# Shaping a minibinder against a PadR family regulator

The target was a PadR family transcriptional regulator from Eubacteriales, or possibly one domain of it. Its binding site spanned a group of helices and the neighboring strands.

Target sequence: MLLLKVLSEHDCYGYQITQIFKRVSDGSIVVREPSMYPILYRLQDRGLITSYNQKGNGHMERVYYHIEDAGREELKKMSDAYQEVQRGVESIMNYTEAISDLREAR

Starting binder, 87 residues: SMYEAALIIIRFIRRRLKSPEAEEAYELLLGRLRGADEDDYDTAEEIFHDAMDFVHTAIKSEPDRRRARRLLAALLEALAEADEAVQ

Here is the predicted structure of the unmutated complex.
């Protein structure tokens, strides 16, 4: 979900993704970098992302990740589902007994 | 820790890849890691990602890449479980 969001903006290599999370979230979203790779591999196995090699400055090859159309569709589904859950949580947090029972006591 | 994560991948390079390039990468990455303070998260993080990129780029066939991804996922998930148990 958040990995797909970052990749939806531009292709990234793994270290770059961790730097984006740190800087953009101001530390509120913590990505445990070793656990990020199993997630990327699962997205890749599902055909939601692909990877390719590219030389960076300083002659080091990096592995870049690219979001596919199927990944963009999954991102939209995940975003919609997240918003629905968030709405449900807020509804429960706003529930009060006063709506049904306390009317008679007042 | 990130230092432990980097060390695990560096050792994977030597143990699994078995090439002159892998031996050279092992020595360079291990030297970088041992030259860094264990408390220096940012340096260990960079070394970890460099090691991960080396593994992925060094393997030429897609079946072998898929196998490496499965092995690495298992190693990294096991590390995450061990770190979580140590609160």

The target offered ring-shaped side chains at Y15, P34, Y37, P38 and Y41, together with charges at K22, E33, E61 and R62. The binder initially met this surface mainly through its third and fourth helices.

All structures and binding effects described here were predicted computationally, and none was measured. Each round made one or two swaps in the parent, the best design up to that point.

## Round 1: R69S

With R69S, predicted affinity fell sharply. In the binder's fourth helix, R69 had rested against target Y41, and the serine variant could not be placed reliably. Serine was probably too short to supply that contact. The starting design remained the parent.

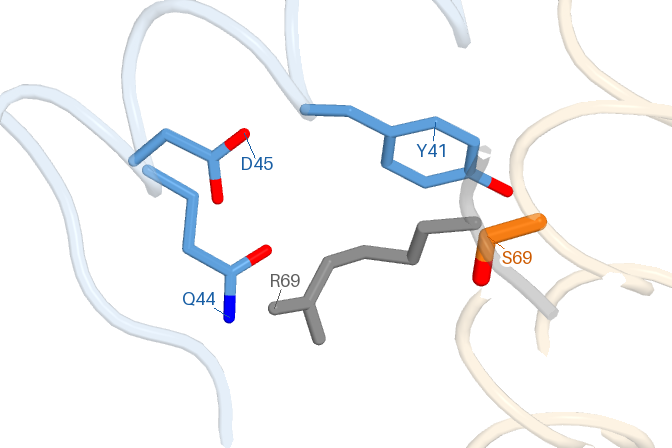
R69S laid onto the earlier design's pose near target Y41, Q44 and D45, with the old side chain gray, the new one orange and target residues blue. Throughout, dashed lines are the polar contacts of just the one model drawn; some don't hold up in repeat predictions, and the text doesn't count them.

## Round 2: A5Y and E46R

Computed binding went up with A5Y and E46R, and both were carried forward. In the first helix, tyrosine packed against target P34, which alanine had only grazed. In the third, arginine turned a marginal contact with target Y15 into packing and a hydrogen bond. Longer reach may have helped at either position.

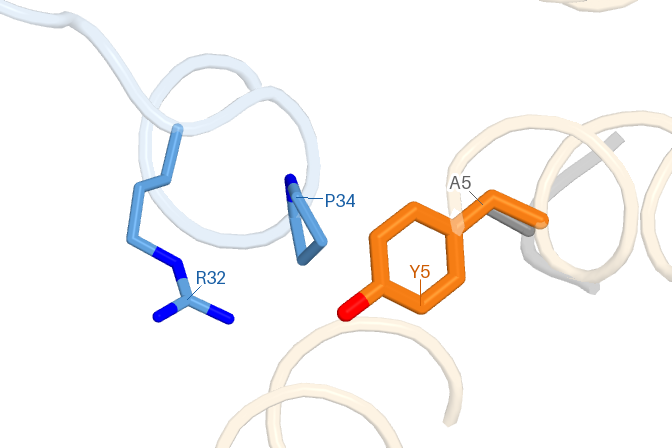
A5Y beside target R32 and P34.

## Round 3: F48L and D50E

The calculation strongly disfavored F48L with D50E, and the pair was dropped. In the third helix, binder F48 had lain against target E33 and Y37, while binder D50 touched target M60 and formed a salt bridge with target R62. No dependable pose emerged. Losing the ring or lengthening the acid could have spoiled the fit.

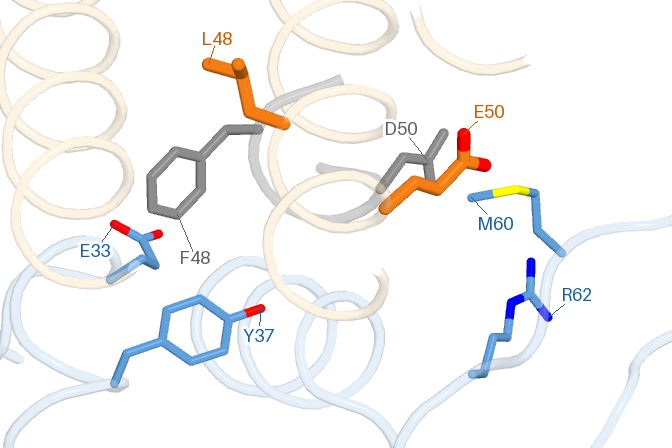
F48L and D50E with target E33, Y37, M60 and R62.

## Round 4: Y5A and E45S

Y5A with E45S left predicted affinity about the same, so the parent stayed. Alanine still reached target P34. Binder E45 had hydrogen-bonded to target T18 and Q19 and paired with target K22, but sat near the like-charged target E33. Serine instead made a hydrogen bond to that glutamate. Relief of repulsion may have offset the lost interactions.

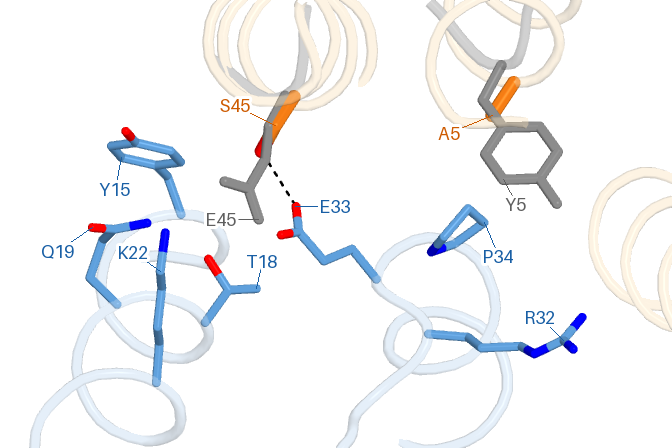
Y5A and E45S with target T18, Q19, K22, E33 and P34.

## Round 5: D42E

D42E made little difference to computed binding and was not kept. The longer acid lost the third helix's salt bridge from this position to target K22, suggesting that the pairing contributed little.

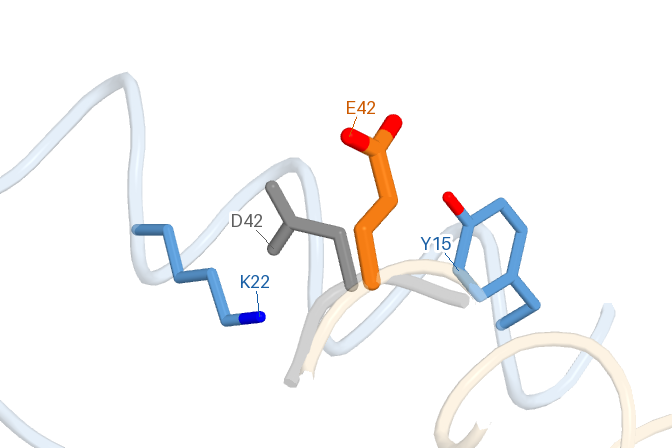
D42E near target Y15 and K22.

## Round 6: M52F and H56M

Together, M52F and H56M ranked far lower and were discarded. Phenylalanine kept methionine's contact with target Y37 and also reached target Y41. A turn along the helix, replacing binder H56 removed a hydrogen bond and close packing with that same Y41. The fourth helix also lost contacts with target P38 and R32. Added bulk, the missing hydrogen bond or both may have been responsible.

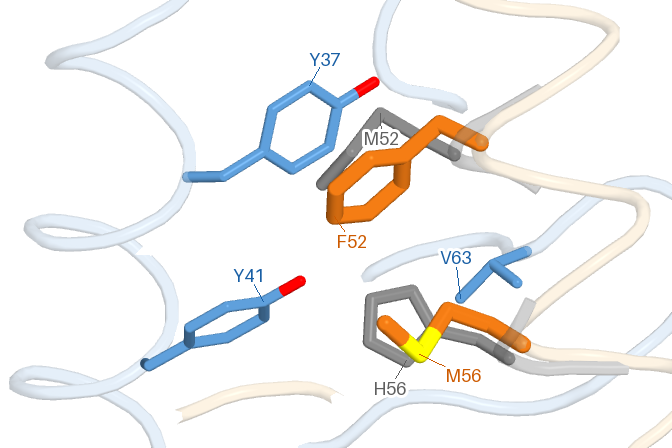
M52F and H56M beside target Y37, Y41 and V63.

## Round 7: R46K and D53K

R46K with D53K was computed to be highly unfavorable, and neither was retained. Binder R46 had hydrogen-bonded to target Y15, and binder D53 had formed a salt bridge with target R62. The variant had no trustworthy pose. A lysine facing that arginine would plausibly repel it, though R46K may have added to the loss.

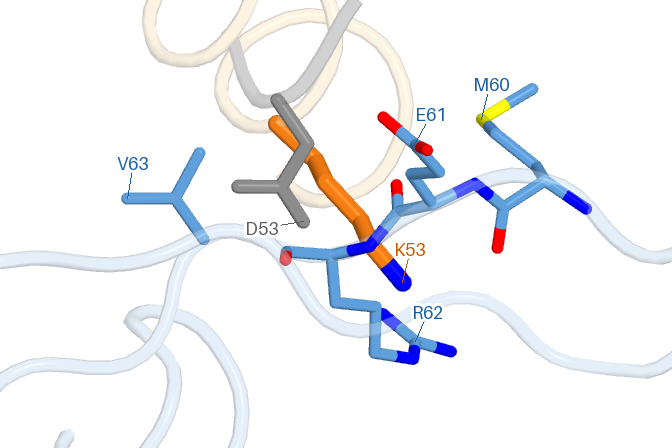
D53K laid onto the earlier design's pose near target M60, E61, R62 and V63.

## Round 8: H49T

Predicted affinity fell with H49T, so histidine stayed. From the third helix, its ring had nestled among target G14, Y15, E33 and Y37, hydrogen-bonding to the last. Threonine touched only target Y15 and was apparently too small to span this space.

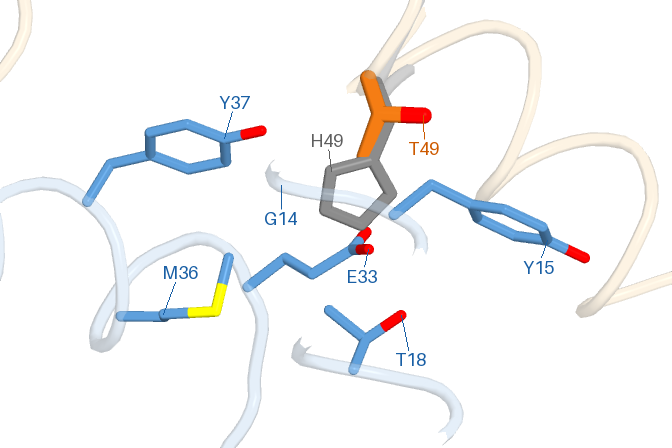
H49T among target G14, Y15, E33 and Y37.

## Round 9: Y41I

The binder swap Y41I ranked about level with the parent and was not adopted. Tyrosine had hydrogen-bonded to target E33, whereas isoleucine made no lasting contact. That bond therefore appeared dispensable.

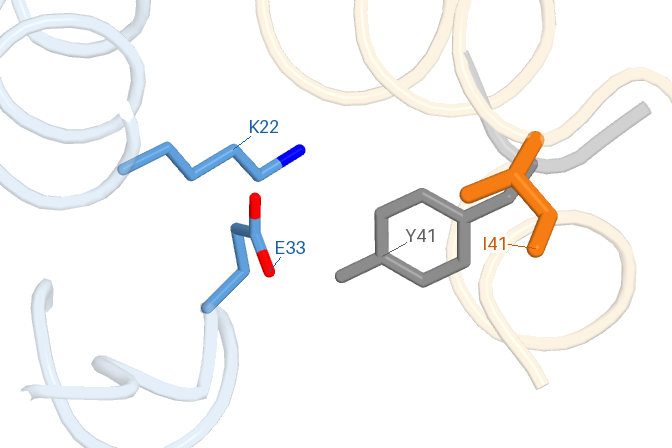
Binder Y41I near target K22 and E33.

## Round 10: D42E and L76H

Computed binding went down with D42E and L76H, leaving the parent in place. The salt bridge from binder D42 to target K22 vanished again, while histidine, like leucine, lay against target P34 and P38. Because D42E alone had been neutral, L76H was the likelier cause. A polar ring presumably suited the nonpolar prolines less well.

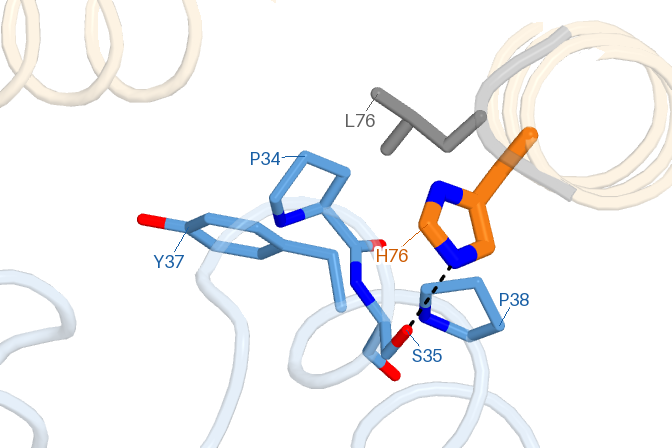
L76H beside target P34 and P38.

## Round 11: F48L and T57G

Combining F48L with T57G sent predicted affinity steeply down, and both were set aside. Binder F48 had contacted target E33 and Y37, and binder T57 had contacted target N53 and E61. As in round 3, the pose became uncertain. This cast suspicion on the shared F48L, although glycine also removes packing and can destabilize a helix.

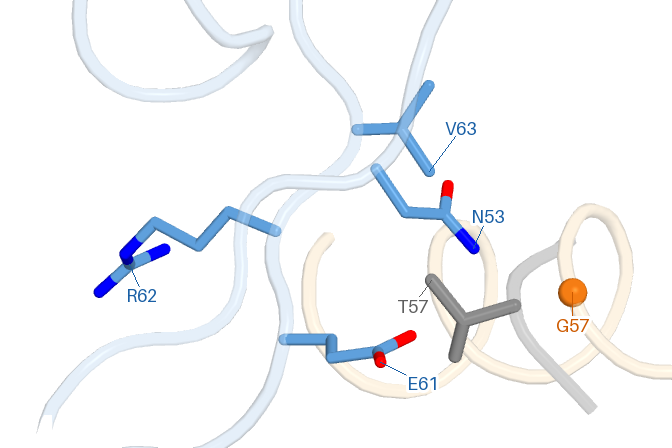
T57G near target N53 and E61.

## Round 12: S61R

S61R was favored by the calculation and joined the parent. Late in the third helix, serine had made no persistent contact, but arginine reached target E61 to form a salt bridge.

The pose also shifted. Binder D53 gained a hydrogen bond to the backbone of target V63, and binder H56 gained one to target S51, while binder D50 lost its bridge to target R62. The benefit may have come from both the new charge pair and this adjustment.

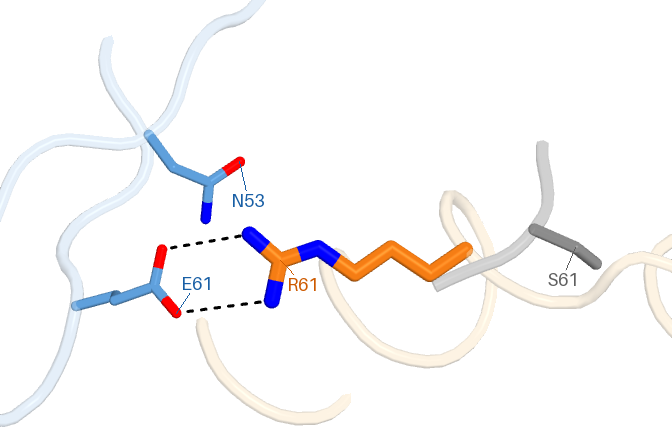
S61R with target N53 and E61.

## Round 13: D50Y and R61L

The variant carrying D50Y and R61L ranked lower and was dropped. Where aspartate had only brushed target M60, tyrosine packed against it and hydrogen-bonded to target R62. Leucine, however, gave up the salt bridge to target E61. That loss may have outweighed the new contacts, but the swaps were not tested separately.

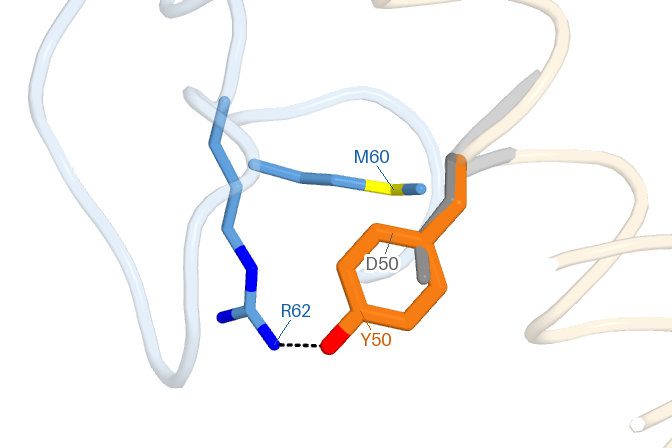
D50Y beside target M60 and R62.

## Round 14: Y5A and L72R

Predicted affinity rose with Y5A and L72R, making this variant the parent. Restoring alanine loosened the contact with target P34. In the fourth helix, arginine preserved leucine's packing against target Y41 and added a salt bridge to target D45. Its hydrocarbon stem and charged tip offered a plausible explanation, although L72R was never tried alone.

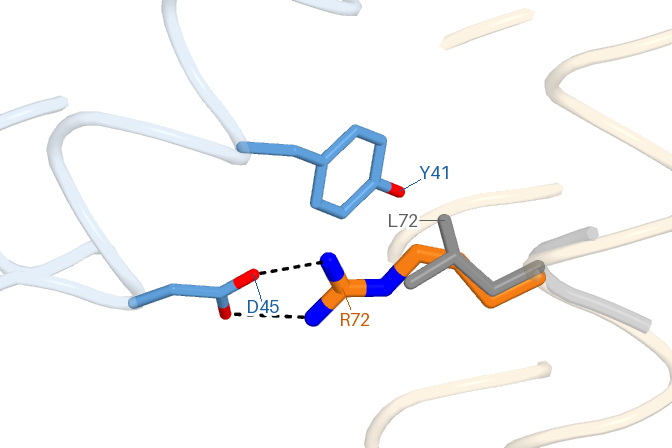
L72R with target Y41 and D45.

## Round 15: H56F

After H56F, computed binding was essentially unchanged, and histidine was retained. Phenylalanine gave up hydrogen bonds to target Y41 and S51 but packed against target Y41, S51, V63 and Y65. Broader packing seemed to compensate for the lost polar interactions.

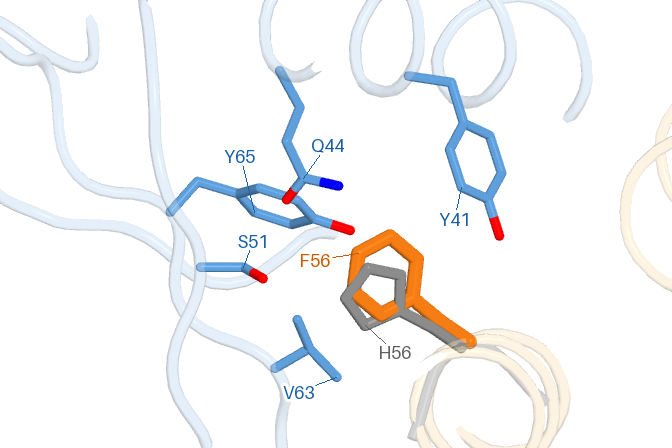
H56F among target Y41, S51, V63 and Y65.

## Round 16: E45H and D83L

E45H with D83L was computed to be unfavorable and went no further. Histidine gained a hydrogen bond to target E33 but lost the salt bridge to target K22. In the fourth helix, leucine touched target R32 and S35 but could not replace aspartate's charge pairing with that arginine. The earlier tolerance of E45S pointed tentatively toward D83L as the costlier swap.

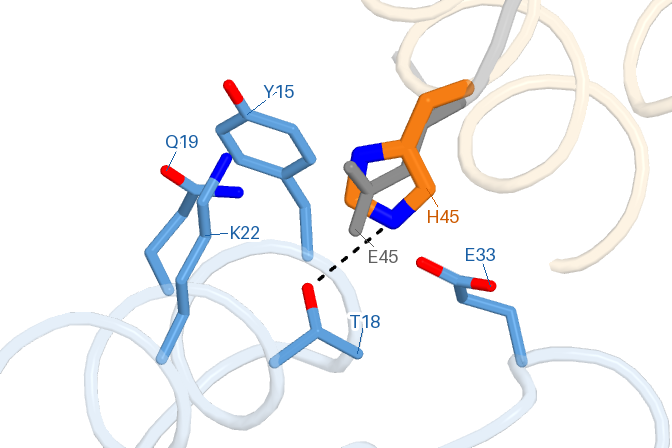
E45H near target Y15, T18, K22 and E33.

## Round 17: Q87D

The calculation was indifferent to Q87D, so the parent stood. At the binder's terminus, aspartate only skimmed target R32, where glutamine had packed. Binder V86 also lost contact with that arginine, while binder D83 gained a backbone hydrogen bond to it, perhaps balancing the losses.

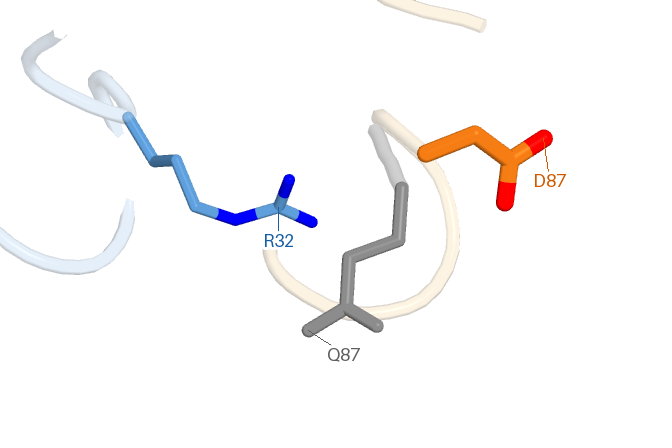
Q87D beside target R32.

## Round 18: D53F and K60M

With D53F and K60M, computed binding went far down, and neither was kept. Binder D53 and K60 had hydrogen-bonded to the target backbone at V63 and S51, respectively. Phenylalanine lay along target E61, R62 and V63, and methionine scarcely reached target N53. The second helix also lost contact with target M60. Nonpolar packing apparently could not replace the polar attachments to the strands, though each swap's share was unresolved.

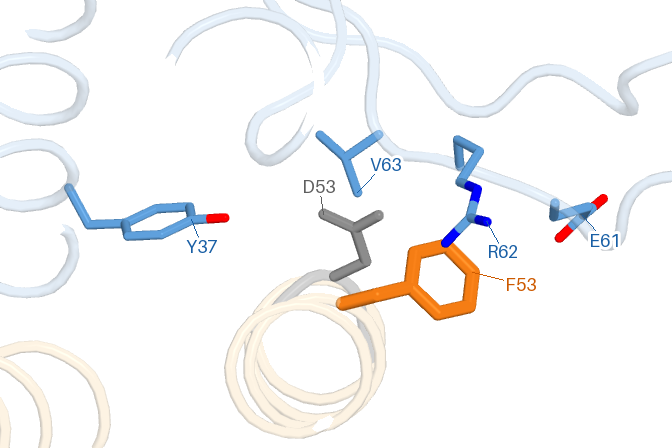
D53F with target Y37, E61, R62 and V63.

## Round 19: D50M

Predicted affinity held steady with D50M, which was not carried forward. Both side chains made only glancing contact with target M60, suggesting that this position contributed little in the shifted pose.

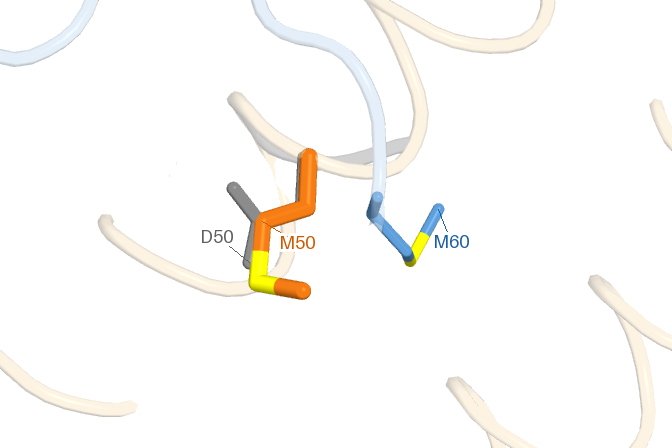
D50M near target M60.

## What this target wants from a binder

The best design came from round 14 and ranked far higher than the start in predicted binding. It carried E46R, S61R and L72R, with position 5 back at alanine.

Final sequence: SMYEAALIIIRFIRRRLKSPEAEEAYELLLGRLRGADEDDYDTAERIFHDAMDFVHTAIKREPDRRRARRLRAALLEALAEADEAVQ

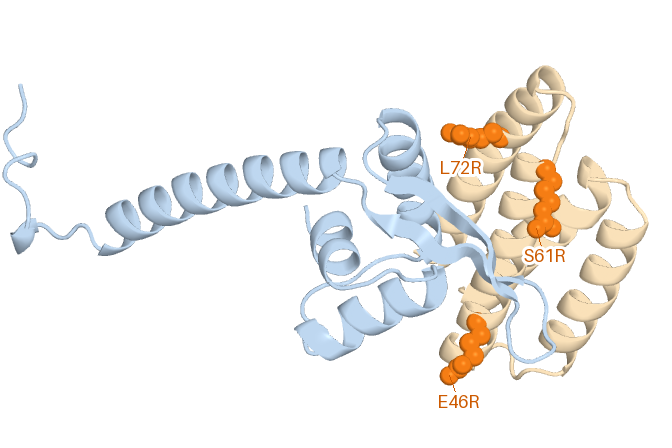
The final complex, with the target pale blue, the binder pale orange and side chains that differ from the start shown as orange spheres.

The predictions favored an interface carried by the binder's third and fourth helices. At its center, they preferred histidine at binder position 49 and, on the evidence of paired swaps, an aromatic F48, a flexible M52 and a nonpolar L76 against the target's tyrosines and prolines. Binder position 56 accepted either histidine or phenylalanine.

Around that center, they favored arginine at binder position 61, facing target E61, and retaining it at position 69. Arginines at binder positions 46 and 72, facing target Y15 and D45, each belonged to a favored pair. Paired swaps also supported keeping binder D53 and K60 for hydrogen bonds to the target backbone, and binder D83 opposite target R32.

Binder positions 41, 42, 50 and 87 tolerated the single swaps tried. The predictions argued against shortening binder H49 or R69 and, less directly, against shrinking F48, making L76 polar, or replacing D53 with a positive or bulky nonpolar side chain.